# Computed side-chain swaps in an 82-residue minibinder against a CAP domain-containing protein

The target is a CAP domain-containing protein from Rhodobacterales, and the sequence may be one domain of it.

Target sequence: MKIRITAIVATLSLALSACNPSVSNTTGSSETQRLSLGQSVDIAAVGARISALRAGQGLVRPLGHSAALQAAAQAHADDMARTGEFSHRGTNGSTVSSRLRSAGYNACFNAENIAYGQTRIAQVFQDWMSSPGHRRSILAAEATQFGFARNGTYSVLLLGRSC

Starting binder sequence: MSRRRRRIRRLVRQFRAGQIDADTLGRRLHRENRKARYLPPRIEELEIRLINAAFDFAATPDPLSREIYRRIERLMDELLAQ

Structure prediction before any mutation:
Amino acid sequence: MKIRITAIVATLSLALSACNPSVSNTTGSSETQRLSLGQSVDIAAVGARISALRAGQGLVRPLGHSAALQAAAQAHADDMARTGEFSHRGTNGSTVSSRLRSAGYNACFNAENIAYGQTRIAQVFQDWMSSPGHRRSILAAEATQFGFARNGTYSVLLLGRSC
Amino acid sequence: MSRRRRRIRRLVRQFRAGQIDADTLGRRLHRENRKARYLPPRIEELEIRLINAAFDFAATPDPLSREIYRRIERLMDELLAQ
Repeated sequence: MKIRITAIVATLSLALSACNPSVSNTTGSSETQRLSLGQSVDIAAVGARISALRAGQGLVRPLGHSAALQAAAQAHADDMARTGEFSHRGTNGSTVSSRLRSAGYNACFNAENIAYGQTRIAQVFQDWMSSPGHRRSILAAEATQFGFARNGTYSVLLLGRSC
Repeated sequence: MSRRRRRIRRLVRQFRAGQIDADTLGRRLHRENRKARYLPPRIEELEIRLINAAFDFAATPDPLSREIYRRIERLMDELLAQ
């Protein structure tokens, strides 16, 4: 039994201490967008679910939704759906940290959960809470904000704290 | 049994024999699942759960990975029983 696998773990990073404004990454050519917060996803319901899971462990402050985290999560979900590559590393070589920087999020804390194949968002969260590493990301006391996106059956959750 | 079913069983055997690691199992199962035009719902569910568990195991350091490994074993047993 291989217990000692070199693992791709959600990277916890301290960003450099630059403060930056929140920046939305918009791509609509004829509509300078008001962005929908996740296409078919009810972000308020996701935020409420995360808050309830965290409150059950004594983390009573709800996470705020971040447009920058949302944009980064959507970009990665879109990359995975387009390419069929299921990985924390984007097919252009991007990492969680570089995607956050591209979205204008100066992270003092970040974590990323990804999932494939579930047809219900509730099932995605149930599976993540049954997974020690994914559960640790959702329950990170350092986090103050989130973004959540899907494309097809690929799901991406970003948790962060802006510097 | 189908050629696809034989490929899935081979991947499971290779993993159990230590010939491939969990990351490789997850990636190859994901490719097979993504390519399938139709799967019986129970087989589809088991494959999806196994893919995510294999990825989770590959990403989780010891000793926390032990619970995930037990889940992988159960999922493989259930999948092979289909």

All structures and binding outcomes below are computed estimates, not measurements, and would need experiments to confirm them.

## 1. R71Q

The first mutant carries R71->Q, a swap on helix 4 of the binder. The parent here is the starting design; afterwards it is always the best design so far. Against the target, the R71->Q variant is predicted to perform better than the parent, and it becomes the new parent.

In the starting design, the side chain of R71 hydrogen-bonds to the backbone of the target's S130. Q71 keeps that bond and also makes contact with the target's P132, while the modelled pose shifts. A plausible reason is that glutamine, shorter than arginine and uncharged, can still hydrogen-bond while resting more easily against a nonpolar proline.

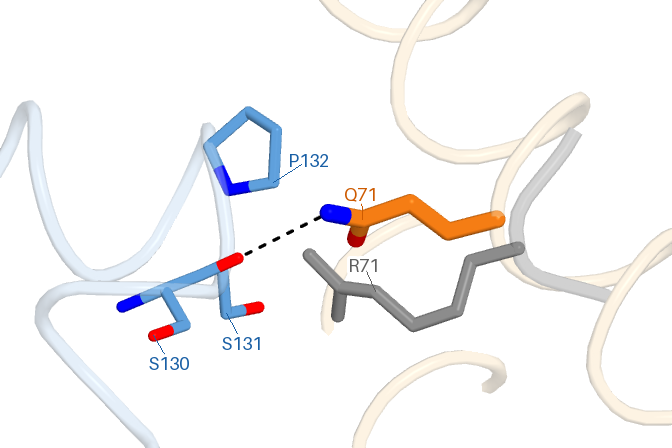
Close-up of R71->Q, with the old side chain in gray, the new one in orange and the target's S130, S131 and P132 in blue. These views use one predicted model apiece and draw its polar contacts as dashes; the text follows the consensus of the predictions, so the two can differ.

## 2. R27L

This mutant carries R27->L on helix 2 of the binder. If we introduce R27->L, what we should see, by prediction, is far looser binding, so the parent is unchanged.

R27 has only a marginal contact with the target, at F86. L27 is just as marginal, now beside the target's E85. The larger change lies elsewhere: the pose shifts, and the binder's D56 loses its hydrogen bonds to the backbone of the target's G133 and H134, along with its contact with G133. One possible reason is the loss of a positive charge near the acidic E85. The local contacts are too slight to account for so large a drop by themselves.

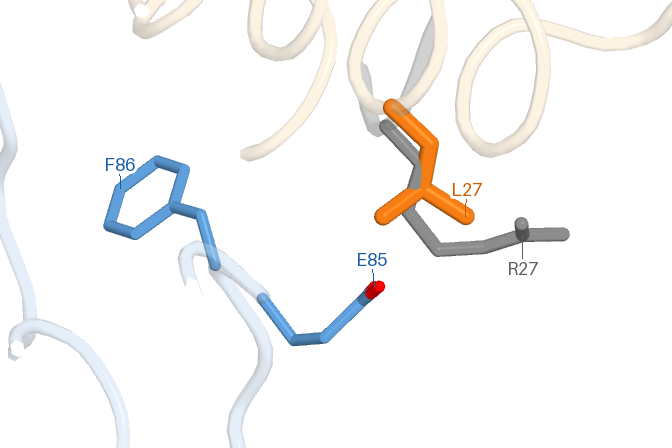
Close-up of R27->L near the target's E85 and F86.

## 3. A59G

Here the swap is A59->G, near the end of the binder's helix 3. Carrying A59->G, the binder is expected to attach to the target less firmly than the parent does, and the swap is not kept.

A59 grazes the target's H88 with its small methyl group; G59 has no side chain to do so and makes no lasting contact. Nearby, the binder's T60 gains a contact with the target's G133, while I48 on helix 3 loses its contact with the target's Y116. Glycine is more flexible than alanine and favors helices less, so a loosened helix end may contribute, though the contacts alone do not prove it.

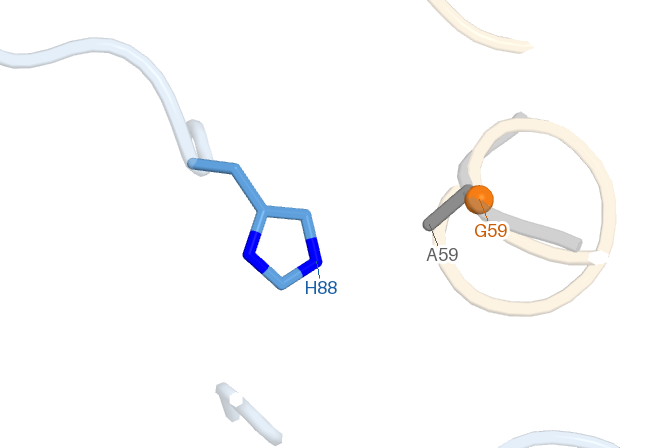
Close-up of A59->G near the target's H88.

## 4. I51A

The next mutant carries I51->A, in the middle of the binder's helix 3. Of the two, the parent and the I51->A variant, the better binder of the target is predicted to be the parent, by a wide margin. The parent stays in place.

I51 lies against two aromatic residues of the target, F86 and Y116. A51 still meets Y116 but no longer reaches F86. The pose shifts as well, and three other binder residues lose contacts: N33 and N52 each lose a hydrogen bond to Y116 (N52's is to its backbone), and Q71 comes away from P132. The likely reason is size: alanine is too small to replace the nonpolar surface that isoleucine offers to both rings.

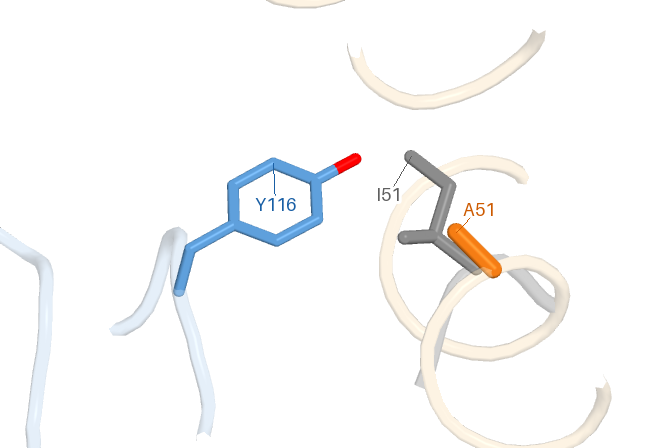
Close-up of I51->A near the target's Y116, with the old binder laid onto the new pose.

## 5. L64A

This swap is L64->A, on helix 4 of the binder. L64->A leaves the binder a weaker binder, according to the prediction, and the parent carries on without it.

In the parent, L64 sits against the target's P132 and R136. A64 holds no steady contact with the target. The pose also shifts, with D56 losing its hydrogen bond to the backbone of H134 and Q71 losing its contact with P132. Alanine's short side chain probably leaves uncovered the nonpolar surface that leucine had buried.

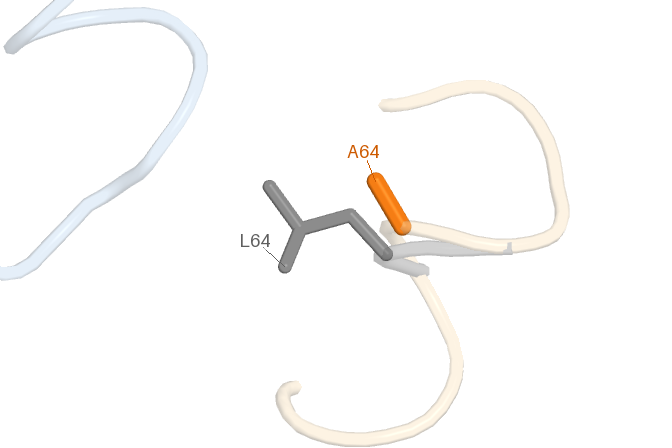
Close-up of L64->A, with the old binder laid onto the new pose and no target residue close enough to be drawn.

## 6. N52Y

The mutant carries N52->Y, on helix 3 of the binder. Against the target, the N52->Y variant is predicted to perform far worse than the parent, which is retained.

The side chain of N52 hydrogen-bonds to the backbone of the target's Y116. For Y52, the computation does not settle on a reliable placement, so no replacement contacts can be described with any assurance. Tyrosine is much bulkier than asparagine and may simply not fit at a position where a compact polar side chain does, but without a dependable pose this remains a guess.

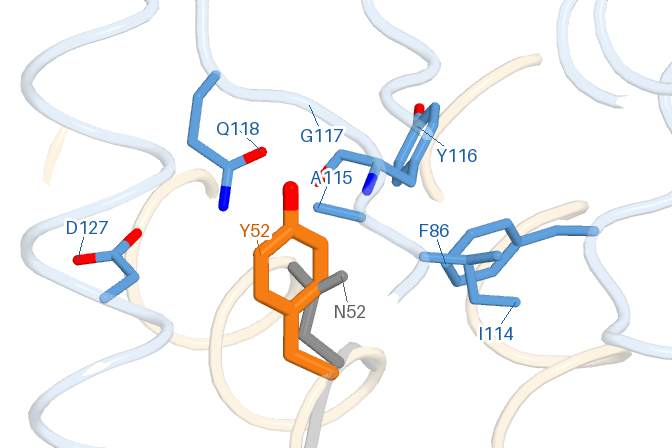
Close-up of N52->Y laid onto the earlier design's pose, with the target's F86, I114, A115, Y116, G117, Q118 and D127.

## 7. F55R

In this mutant the swap is F55->R, on helix 3 of the binder. If we introduce F55->R, what we should see is steady binding: the prediction puts it about level with the parent. The swap is not carried forward, and F55 remains.

F55 rests against the target's F86. R55 keeps that contact, adds one with I114, and hydrogen-bonds through its side chain to the backbone of F86. The pose shifts, and the binder's H30 gains a contact with the target's G84. Arginine's long side chain has a nonpolar stem as well as a charged end, which may explain how it stands in for phenylalanine here. The extra contacts bring no clear predicted gain.

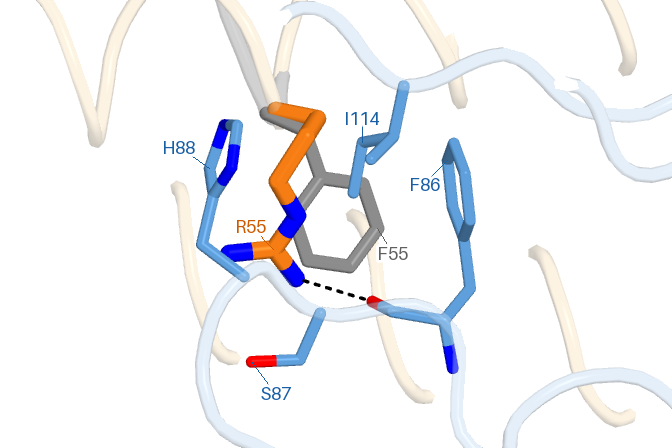
Close-up of F55->R near the target's F86, S87, H88 and I114, with the old binder laid onto the new pose.

## 8. D56L

The swap here is D56->L, next along the binder's helix 3. Carrying D56->L, the binder is expected to attach to the target far less firmly, and the parent keeps its aspartate.

D56 hydrogen-bonds to the target's S131 and to the backbone of G133 and H134, while also touching G133 and H134. L56 keeps the touching and loses every one of those hydrogen bonds. Leucine cannot hydrogen-bond through its side chain, and that is the likeliest reason for the drop. Other losses may add to it: on helix 4, L64 and I68 come away from P132, and Q71 loses its bond to the backbone of S130. H30 gains a contact with G84, but this does not make up the difference.

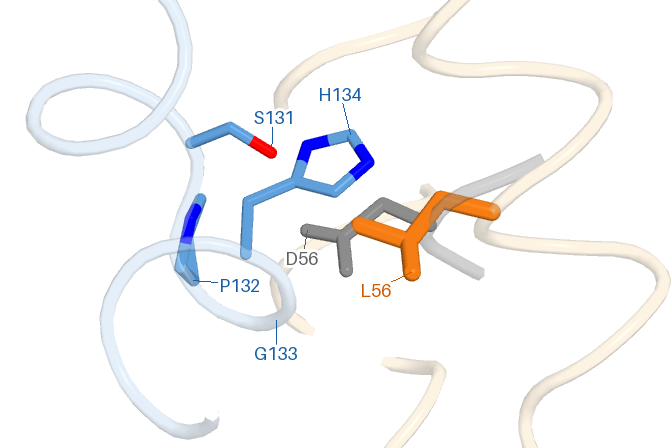
Close-up of D56->L near the target's S131, P132, G133 and H134.

## 9. L64N

This mutant returns to position 64 on helix 4 with L64->N. Of the two, the parent and the L64->N variant, the better binder of the target is predicted to be the parent, and by far. L64 stays.

L64 covers the target's P132 and R136. N64 stays against R136, and its backbone forms a hydrogen bond with that residue, but its contact with P132 is gone. Q71 loses P132 too. Asparagine is similar in size to leucine but polar, so it probably makes a poor partner for the proline. Holding on to R136 is evidently not enough.

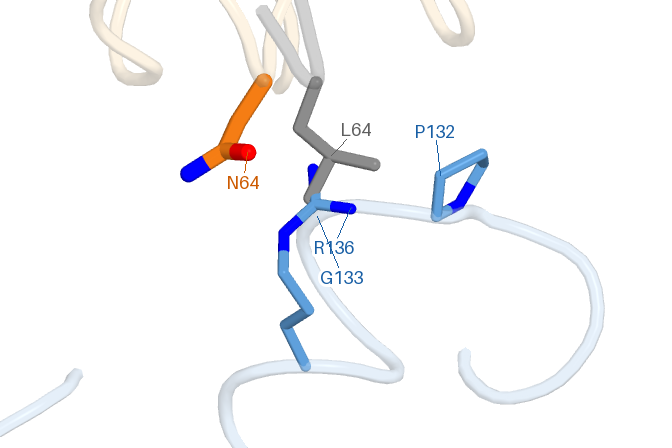
Close-up of L64->N near the target's P132, G133 and R136.

## 10. R27F

Position 27 on helix 2 is changed again, this time by R27->F. The prediction is that R27->F leaves the binder a much weaker binder, so R27 is kept.

The direct contacts hardly differ. R27 brushes the target's F86, and F27 brushes E85 instead. No other change in contacts appears, so the interface offers little explanation for such a large drop. As with leucine at this position, the swap removes a positive charge near an acidic target residue, which may be part of the reason.

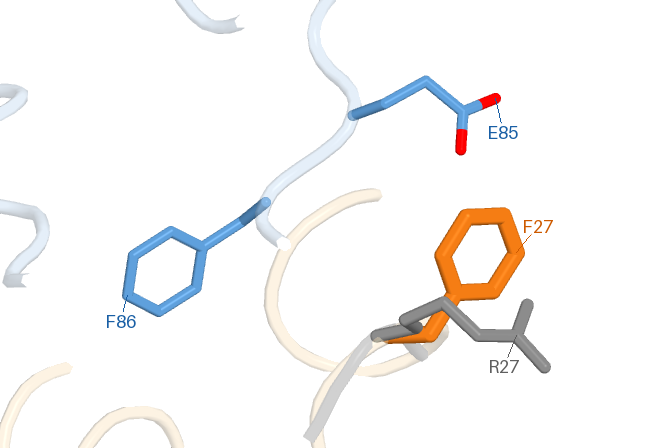
Close-up of R27->F near the target's E85 and F86.

## 11. L64G

The swap is L64->G, a third replacement at this helix 4 position. Against the target, the L64->G variant is predicted to perform worse than the parent, and it is set aside.

G64, having no side chain, loses the contacts that L64 makes with the target's P132 and R136. Q71 also loses both its contact with P132 and its hydrogen bond to the backbone of S130. On helix 2, the binder's R34 gains a hydrogen bond to the target's Y154, without making up the predicted loss. The missing nonpolar side chain is the simplest explanation, and contact with P132 disappears in all three replacements of L64.

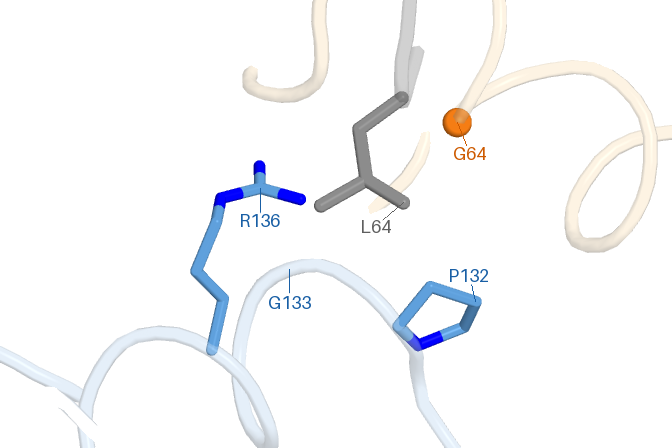
Close-up of L64->G near the target's P132, G133 and R136.

## 12. T60L

This mutant carries T60->L, in the loop between helices 3 and 4 of the binder. If we introduce T60->L, what we should see, by prediction, is far looser binding. The parent does not change.

T60 lightly touches the target's G133 and R136, whereas L60 makes no steady contact. The pose shifts, and D56 loses its contact with G133 and its hydrogen bonds to the backbone of G133 and H134. R34 gains hydrogen bonds to Y154 and to the backbone of A81, but the overall prediction still falls. Leucine is bulkier than threonine and may be hard to accommodate in this loop.

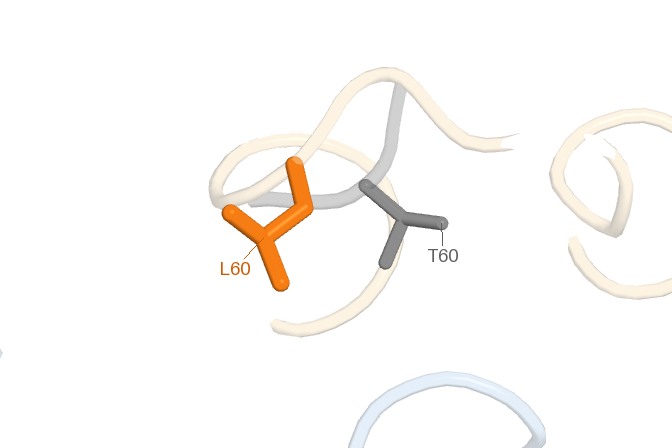
Close-up of T60->L, with the old binder laid onto the new pose and no target residue close enough to be drawn.

## 13. N33R

Here the swap is N33->R, on helix 2 of the binder. Carrying N33->R, the binder is expected to attach to the target less firmly, and N33 remains in the parent.

N33 both touches the target's Y116 and hydrogen-bonds to it. R33 still touches the ring but loses the hydrogen bond. Around it, I48 and I51 lose their contacts with Y116, and Q71 loses P132; H30 gains a hydrogen bond to the backbone of G84. Arginine is much longer than asparagine, so it may crowd the neighbors that share Y116.

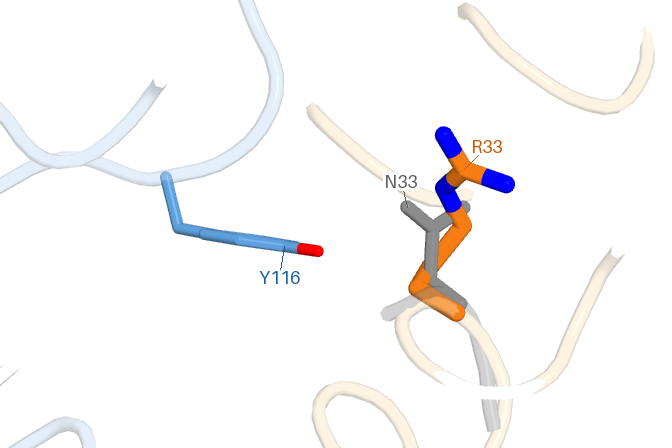
Close-up of N33->R near the target's Y116, with the old binder laid onto the new pose.

## 14. F55M

Position 55 on helix 3 is revisited with F55->M. Of the two, the parent and the F55->M variant, the better binder of the target is predicted to be the variant. It becomes the new parent, carrying Q71 and M55 together.

M55 keeps the contact that F55 makes with the target's F86. Nearby, H30 gains contacts with G84 and E85, and T60 gains one with G133. Methionine is nonpolar like phenylalanine but more flexible, which may let it lie against F86 while the neighbors settle closer to the target.

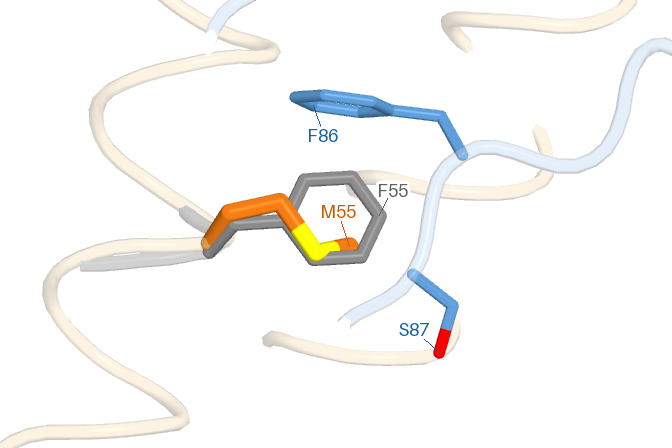
Close-up of F55->M near the target's F86 and S87.

## 15. S65D

The swap is S65->D, on helix 4 of the binder. By prediction, S65->D leaves the binder an equally good binder, and the parent keeps S65.

S65 makes no steady contact with the target, whereas D65 forms a salt bridge with R136. E67 gains a salt bridge with R136 too, I68 gains a contact with G133, and the backbone of M55 hydrogen-bonds to H88. Against this, N33 loses its contact with Y116, I48 loses G117, and T60 loses G133. The new charge pairing is chemically sensible, but its benefit may be offset by these losses.

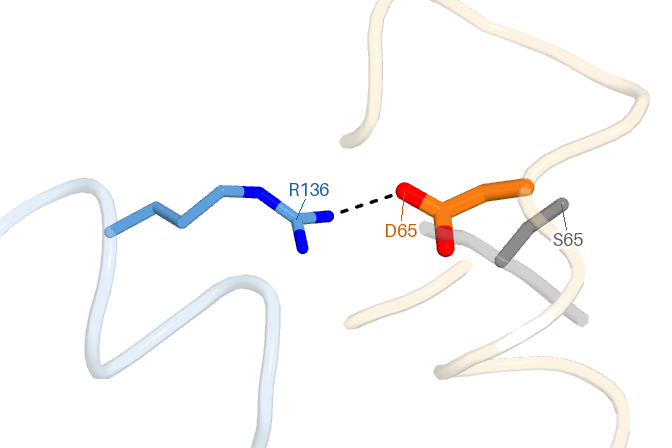
Close-up of S65->D near the target's R136.

## The final design

The best design overall is the F55->M mutant, which also carries R71->Q. It is predicted to bind far better than the starting design.

Final binder sequence: MSRRRRRIRRLVRQFRAGQIDADTLGRRLHRENRKARYLPPRIEELEIRLINAAMDFAATPDPLSREIYRQIERLMDELLAQ

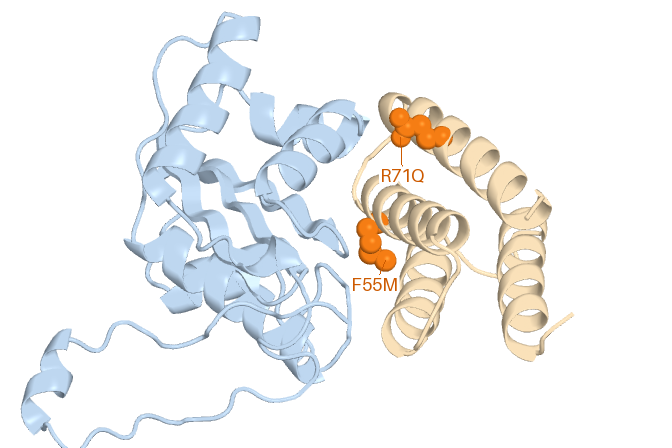
The whole final complex, with the target in pale blue, the binder in pale orange and the side chains that differ from the start as orange spheres.

## What this target wants from a binder

The predictions favor a nonpolar helix 3 face against the target's F86 and Y116. I51 should stay large, since alanine there is costly. Position 55 is more tolerant: methionine is favored over phenylalanine, and arginine roughly equals phenylalanine. I48 and H30 also meet this region, but neither is tested directly.

Beside these sit polar positions that need the right side chain. Asparagine is favored at 33 and 52, where it hydrogen-bonds to Y116, and aspartate at 56, where it bonds to S131 and to the backbone of G133 and H134. Arginine at 33, tyrosine at 52 and leucine at 56 are all predicted to weaken binding.

On helix 4, position 64 calls for a nonpolar side chain of leucine's size to cover P132: alanine and glycine fall short, and asparagine does worse still. Glutamine is favored over arginine at 71. An acid at 65 can pair with R136, but with no predicted benefit.

Some positions matter more than their contacts suggest. R27, A59 and T60 barely meet the target, yet every swap tried there is predicted to hurt, for reasons that remain uncertain. The predictions therefore favor leaving them alone, and avoiding swaps that trade a hydrogen bond for bulk or cut back a nonpolar side chain at the center of the interface.